# Mutating a minibinder against SecB

The target is the protein-export chaperone SecB from Enterobacterales.

Target sequence: MNLRLKENKVKQIILDDVITDSDDSHPEHGFSLEFNPSFNKDEGYFSIDFNFLYIIKDDESHHKVMKVNYCSTFTTDGEITDDFISSKFPIINAPAIAYPFLRAFVANFLLSSGYNPILLPSINFTRFKNDSINAD

Starting binder sequence: GAYPQPFTIIYEDDGENATRRFYVTRDGKTELVASLPRDEIIKDEIEAAEENGELFRENYLDQ

In silico complex, binder last:
Amino acid sequence: MNLRLKENKVKQIILDDVITDSDDSHPEHGFSLEFNPSFNKDEGYFSIDFNFLYIIKDDESHHKVMKVNYCSTFTTDGEITDDFISSKFPIINAPAIAYPFLRAFVANFLLSSGYNPILLPSINFTRFKNDSINAD
Amino acid sequence: GAYPQPFTIIYEDDGENATRRFYVTRDGKTELVASLPRDEIIKDEIEAAEENGELFRENYLDQ
């Protein structure tokens, strides 16, 4: 199965002040990254929505939240079957291809926006597979 | 097979004595997936890059 990364697109980016009495749980020294795949069998493509959240500590009393919805769209050279959907390709291989682009975007956005850039770590996506997804 | 569900990767790096930690959250449940000392970060980065390289090779060369 050949996955072709067709497009990366920032669907939404929010940079805003953190509300001091917010109930939102945020990683204090890191980030969260939601991975949400979706499939279009009729058109022969699938997408991964990354929802990235990072707290920028600008000074002691003022923090900003950075939220990015980053969508990577793939085409395949074969049919998108139920077997493909339940395989490792959309949850391991495709994120591994797309994630470096998100990593570069985040670093570039922060640098261009006057903040210290965070260099996101390399991620081994095989660590995040779930038994229900892989039917092991 | 199961249809893939959304999941969240949480990364934590808590300073000079900290460990680098990765968690996954699925269906409201959070699990620790990896905990690495800070002095092993470079080794972990190299291993992740090697695994990603194998995934790229599988995608483009083993058609």

Every structure and effect described here comes from a computed prediction of the interface, not from a measurement.

## The helix and a loop facing target residues 121–130

Trial 1 puts A2H and E45F into the starting design, the first parent, and computed binding drops sharply. In the parent, binder Ala2 sits in a loop and only grazes target Ser86, while Glu45 on the binder helix hydrogen-bonds to both the backbone and side chain of target Ser122. The variant has no reliable placement on the target, so its contacts cannot separate the two mutations. Neither is kept.

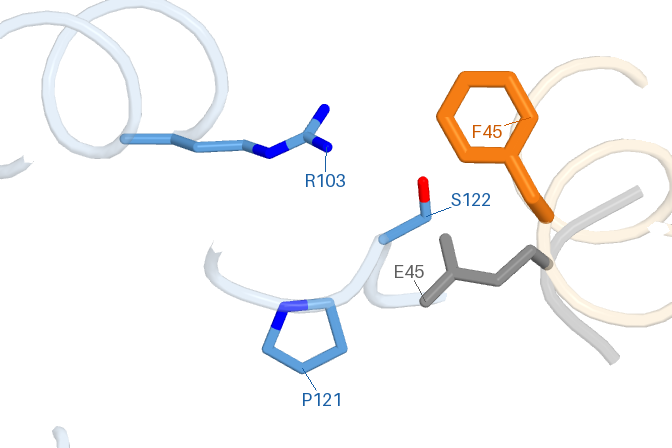
E45F near target Arg103, Pro121 and Ser122, with the old side chain in gray, the new one in orange and target residues in blue. Throughout, dashed lines are the polar contacts of just the one model drawn; the text follows the consensus of the predictions, so the two can differ.

Trial 2, R26M with E51R, gives a predicted loss. Binder loop residue Arg26 hydrogen-bonds to the backbone of target Phe128 and lies against Asn130, whereas methionine only rests on Phe128. On the helix, Arg51 forms a hydrogen bond to target Asn124, which Glu51 simply touches. Binder Tyr3 also shifts, and Pro4 loses target Ile85 and Ile91. The missing arginine hydrogen bond may contribute, but neither mutation is isolated. The parent stays.

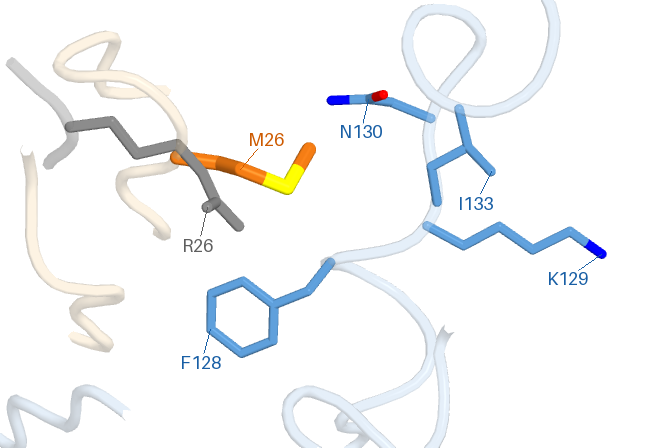
R26M beside target Phe128, Lys129, Asn130 and Ile133.

Trial 3 makes E45F alone, and the variant is far less likely to bind, by the model. Again no dependable complex emerges, so this mutation is enough to produce a loss like that in trial 1. A bulky, uncharged ring probably fits poorly in the polar site beside target Ser122. Glu45 is retained.

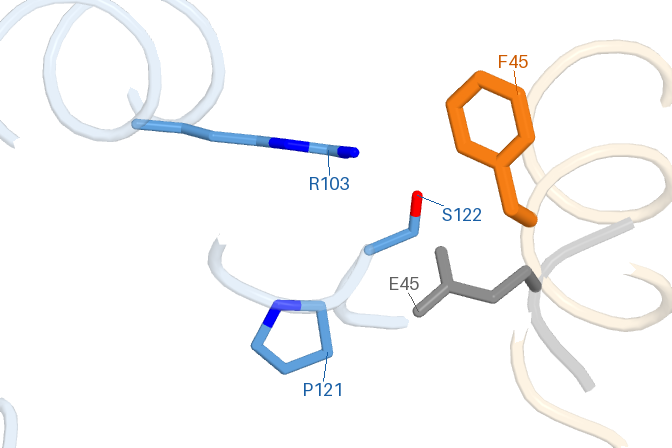
E45F, with the variant laid onto the parent's pose, near target Arg103, Pro121 and Ser122.

## The first strand and its leading loop

Trial 4 combines F7I and N52D, a pair disfavored by the calculation. Phe7, on the binder's first strand, pairs backbone to backbone with target Phe35 and sets its ring against Phe35 and Phe128. Binder helix residue Asn52 just reaches target Ala96 and Ile123. The variant's position is uncertain; reduced aromatic packing and a new charge near nonpolar residues are both plausible costs. Both mutations are dropped.

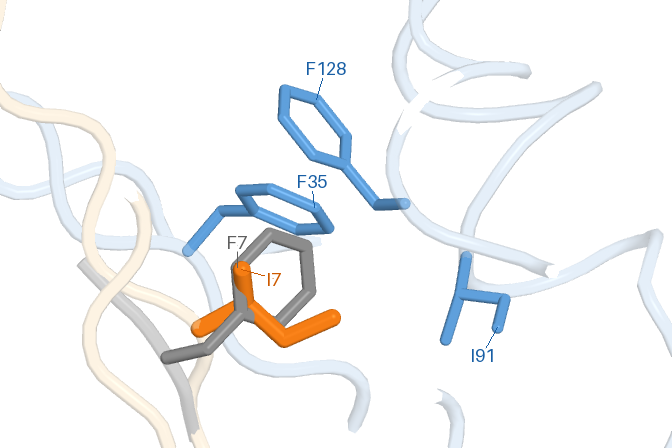
F7I among target Phe35, Ile91 and Phe128.

In trial 5, F7V and L55K together lower computed binding. Valine offers much less surface than Phe7 to the two target phenylalanines, and lysine puts a charge where binder helix residue Leu55 meets target Ile92 and Asn93. Either could matter, but the variant cannot be placed well enough to tell. The parent is unchanged.

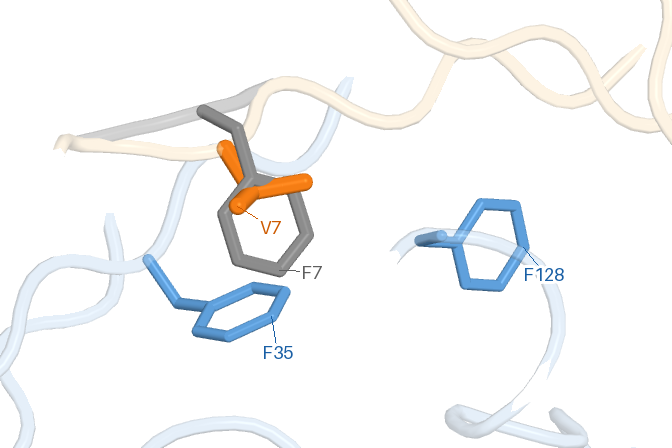
F7V next to target Phe35 and Phe128.

Trial 6 introduces A2P and P37T, for a predicted gain. Binder Ala2 brushes target Ser86, and Pro2 extends this faint contact to Asp82 and Ile85. Binder position 37, in another loop, has no lasting contact with the target as either proline or threonine. These contacts do little to explain the gain, though adding one proline and removing another could alter the shapes the loops prefer. Both mutations enter the new parent.

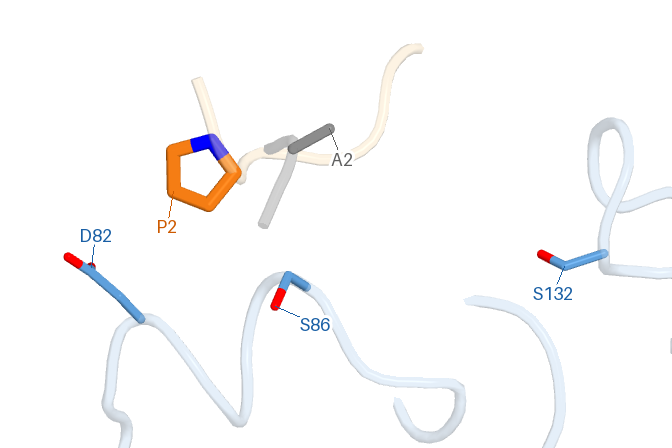
A2P near target Asp82, Ser86 and Ser132.

Trial 7 applies P2D and F7L to that parent and is predicted to be deleterious. Binder Leu7 keeps the backbone hydrogen bond to target Phe35 and still touches Phe35 and Phe128, while Asp2 retains only a glancing contact with target Ile85. With so little change in contacts, the cause is unclear. Leucine may fill the aromatic site less well, or the loop may miss proline's rigidity. Neither mutation is carried forward.

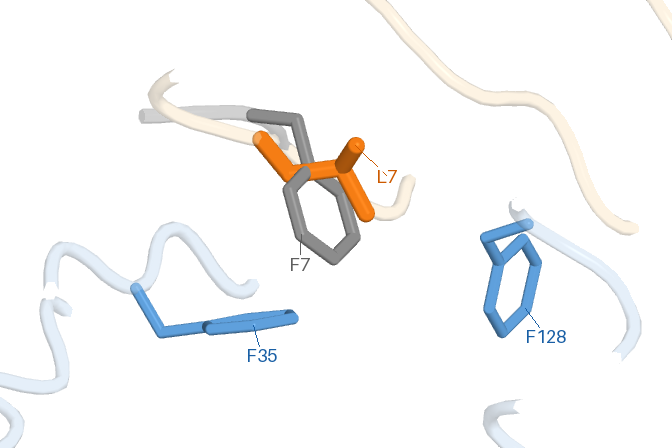
F7L beside target Phe35 and Phe128.

Trial 8 is the single mutation I10Q, and it brings a large predicted loss. Binder Ile10 rests on target Pro27 and lies between Ile9 and Tyr11, which make backbone hydrogen bonds to target Leu33 and Phe31. With glutamine, there is no trustworthy bound arrangement. Isoleucine is nonpolar and its branched side chain favors strands, so it may both cover Pro27 and hold this stretch in shape for pairing. Ile10 stays.

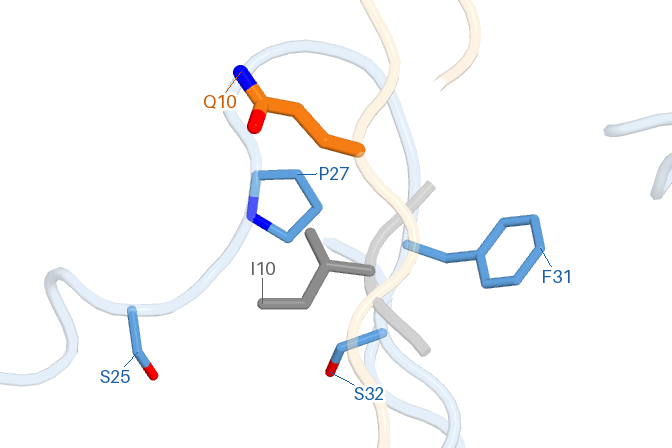
I10Q, with the variant laid onto the parent's pose, near target Ser25, Pro27, Phe31 and Ser32.

## The helix face and the N-terminal segment

With F7Y and N59Y, trial 9 yields a binder that is less likely to bind, by the model. Tyr7 preserves the contacts of Phe7 and adds a hydrogen bond to the backbone of target Ile91. Near the end of the binder helix, Asn59 touches target Asn2, Leu3 and Ile97 and hydrogen-bonds to the Leu3 backbone; Tyr59 trades all of this for contact with target Phe89. Binder Pro4 also loses target Pro37. The contacts cast more suspicion on position 59, but a hydroxyl in the nonpolar site at position 7 could carry its own cost. The pair is set aside.

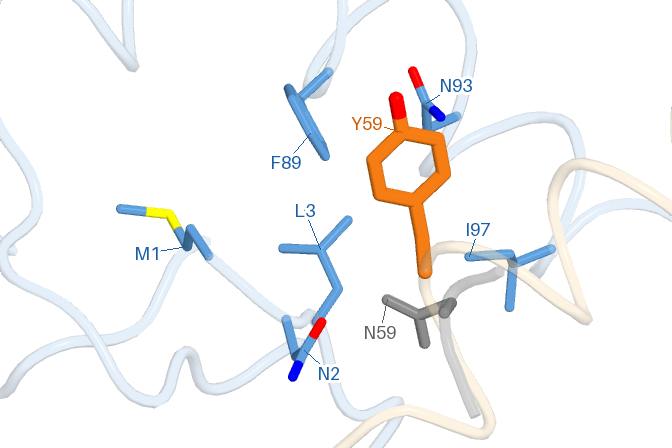
N59Y with target Asn2, Leu3, Phe89, Asn93 and Ile97.

Trial 10, E45D, is predicted to be neutral. The shorter acid gives up both hydrogen bonds to target Ser122 and scarcely reaches it, and binder Phe22 loses contact with target Pro121. Those hydrogen bonds therefore appear dispensable, which suggests that the E45F penalty comes from the ring's bulk or the loss of a charged, polar group. The parent keeps Glu45.

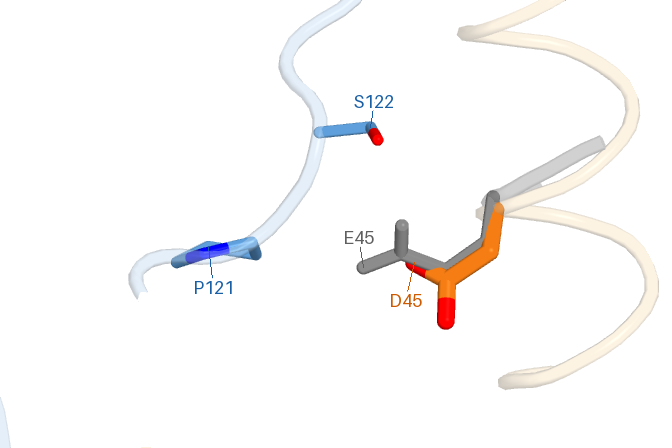
E45D beside target Pro121 and Ser122.

Trial 11 pairs P2D with P4D, and computed binding goes down. Binder Pro4 nestles among target Pro37, Phe39, Ile85 and Ile91, whereas Asp4 makes no persistent contact. The loop rearranges, with binder Asp2 hydrogen-bonding to the backbone of target Pro37 and Phe39, and binder Tyr3 moving from target Ile85 to Asn36 and Pro37. Binder Pro6 and Ile9 lose target Asn36 and Phe35, respectively. The new hydrogen bonds apparently do not make up for the lost nonpolar packing, and the parent stands.

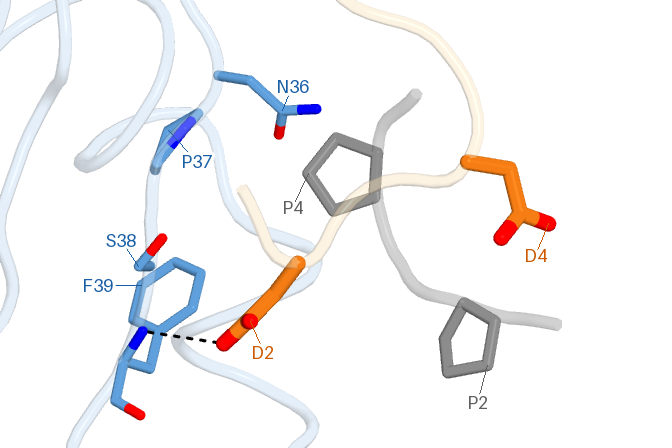
P2D and P4D, with the old binder laid onto the new pose, along target Asn36, Pro37, Ser38 and Phe39.

In trial 12, E51S leaves computed binding about the same. On the binder helix, Glu51 lies against target Asn124, and serine hydrogen-bonds to it instead. Binder Tyr60 also gains contact with target Ile97. Position 51 seems to need neither a long side chain nor a negative charge, and the added hydrogen bond brings no clear advantage. The mutation is not adopted.

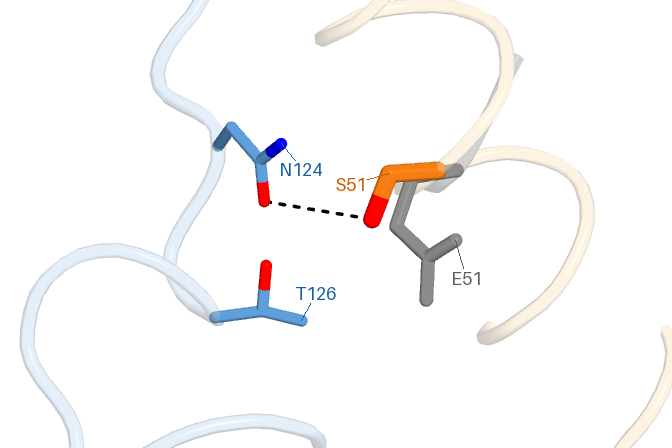
E51S near target Asn124 and Thr126.

Trial 13 makes P6I, which is favored by the calculation. At the start of the binder's first strand, Pro6 touches target Asn36, while Ile6 leans on Glu34. Binder Gln5 now meets target Ile133 and hydrogen-bonds to the Asn134 backbone, and binder Phe7 reaches target Pro37. In exchange, binder Tyr3 loses target Phe39 and Ile85, and binder Pro4 loses target Pro37. Proline restricts the backbone and lacks an amide hydrogen, so a strand-favoring isoleucine may let this segment settle better against the target. P6I joins A2P and P37T in the parent.

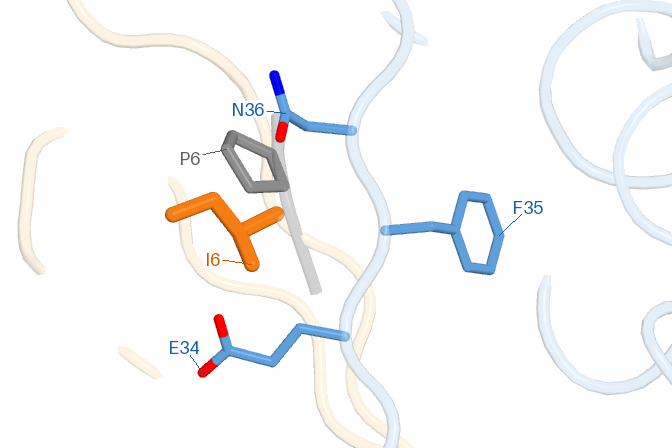
P6I alongside target Glu34, Phe35 and Asn36.

Trial 14, N52M, produces no clear predicted change. Binder Asn52 only skims target Ala96 and Ile123, whereas methionine makes firmer contact with Ala96. Elsewhere on the helix, Glu45 gains contact with target Ser122 and Glu58 forms a salt bridge to target Lys88. A flexible nonpolar side chain seems to be tolerated here, but the extra contacts do not add up to a predicted gain. Asn52 remains.

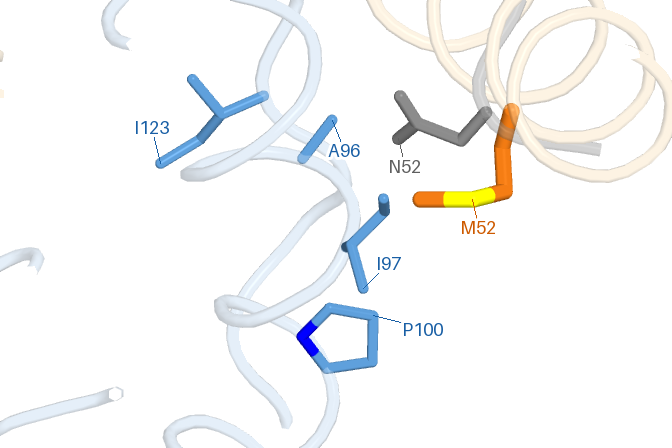
N52M facing target Ala96, Ile97, Pro100 and Ile123.

## The sheet near target Pro121 and Pro27

Trial 15 changes the binder's second strand with R20E and F22I, and is predicted to be strongly deleterious. Arg20 lies against target Pro121 and hydrogen-bonds to the Ser122 backbone, while Glu20 holds no stable contact. Ile22 still touches target Arg127 and Phe128, as Phe22 does, and binder Gln5 loses its hydrogen bond to target Asn134. Glutamate cannot replace arginine as a hydrogen-bond donor, which makes R20E a plausible cause, although losing the ring at position 22 may also count. Both mutations are discarded.

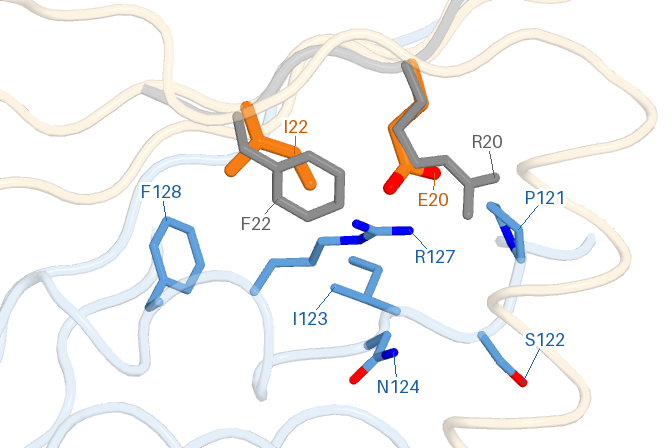
R20E and F22I with target Pro121, Ser122, Ile123, Asn124, Arg127 and Phe128.

After E12N in trial 16, the binder is about as likely to bind as its parent, by the model. Glu12, on the first strand, touches target Pro27. Asparagine keeps that contact, reaches target His29 and hydrogen-bonds to its backbone. The new bond may merely replace one to water, which would explain the lack of net benefit. The parent keeps Glu12.

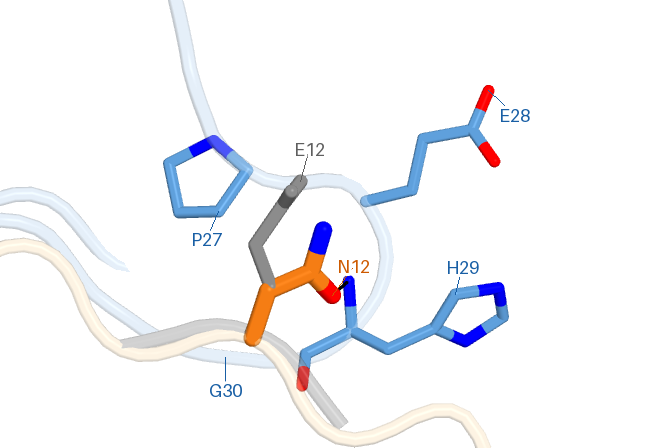
E12N near target Pro27, Glu28, His29 and Gly30.

## The whole interface

The best design is the one from trial 13, carrying A2P, P6I and P37T. By the model it is far more likely to bind than the starting design, and its interface is predicted with confidence.

Final binder sequence: GPYPQIFTIIYEDDGENATRRFYVTRDGKTELVASLTRDEIIKDEIEAAEENGELFRENYLDQ

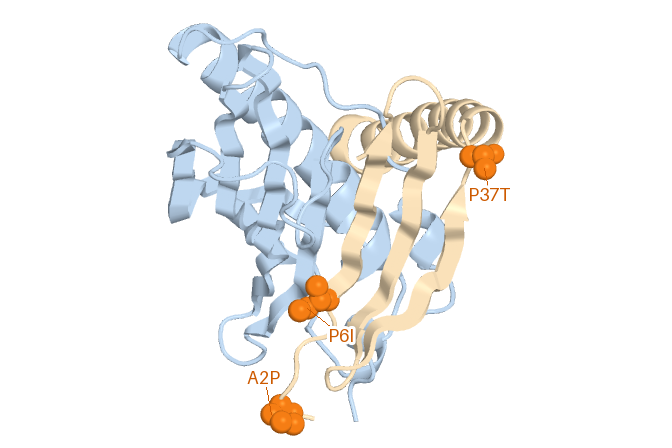
The final complex, with the target in pale blue, the binder in pale orange and the side chains changed by A2P, P6I and P37T as orange spheres.

The predictions favor a binder that lays a strand along SecB, with binder residues 7, 9, 11 and 13 pairing through their backbones with target Phe35, Leu33, Phe31 and His29. The clearest side-chain preferences on this strand are for isoleucine, over proline at position 6 and over glutamine at position 10. Phenylalanine appears to suit position 7, against target Phe35 and Phe128, although every replacement comes with a second mutation.

Around that strand, the favored design uses Arg20 to reach the target Ser122 backbone, nonpolar Phe22 and Val24 to cover target Phe128, and Arg26 and Asp44 to form salt bridges with target Asp131 and Arg127. On the helix, Leu55 meets target Asn93 and Asn59 hydrogen-bonds to the target Leu3 backbone. These roles rest on modelled contacts or paired mutations, and Pro2 and Thr37 are likewise favored only as a pair.

The predictions argue against an aromatic ring at binder position 45, where either acid serves, against aspartates at positions 2 and 4 together, and against combining an acid at 20 with a smaller side chain at 22. Positions 12, 51 and 52 can tolerate change, but the added contacts seen there do not raise computed binding.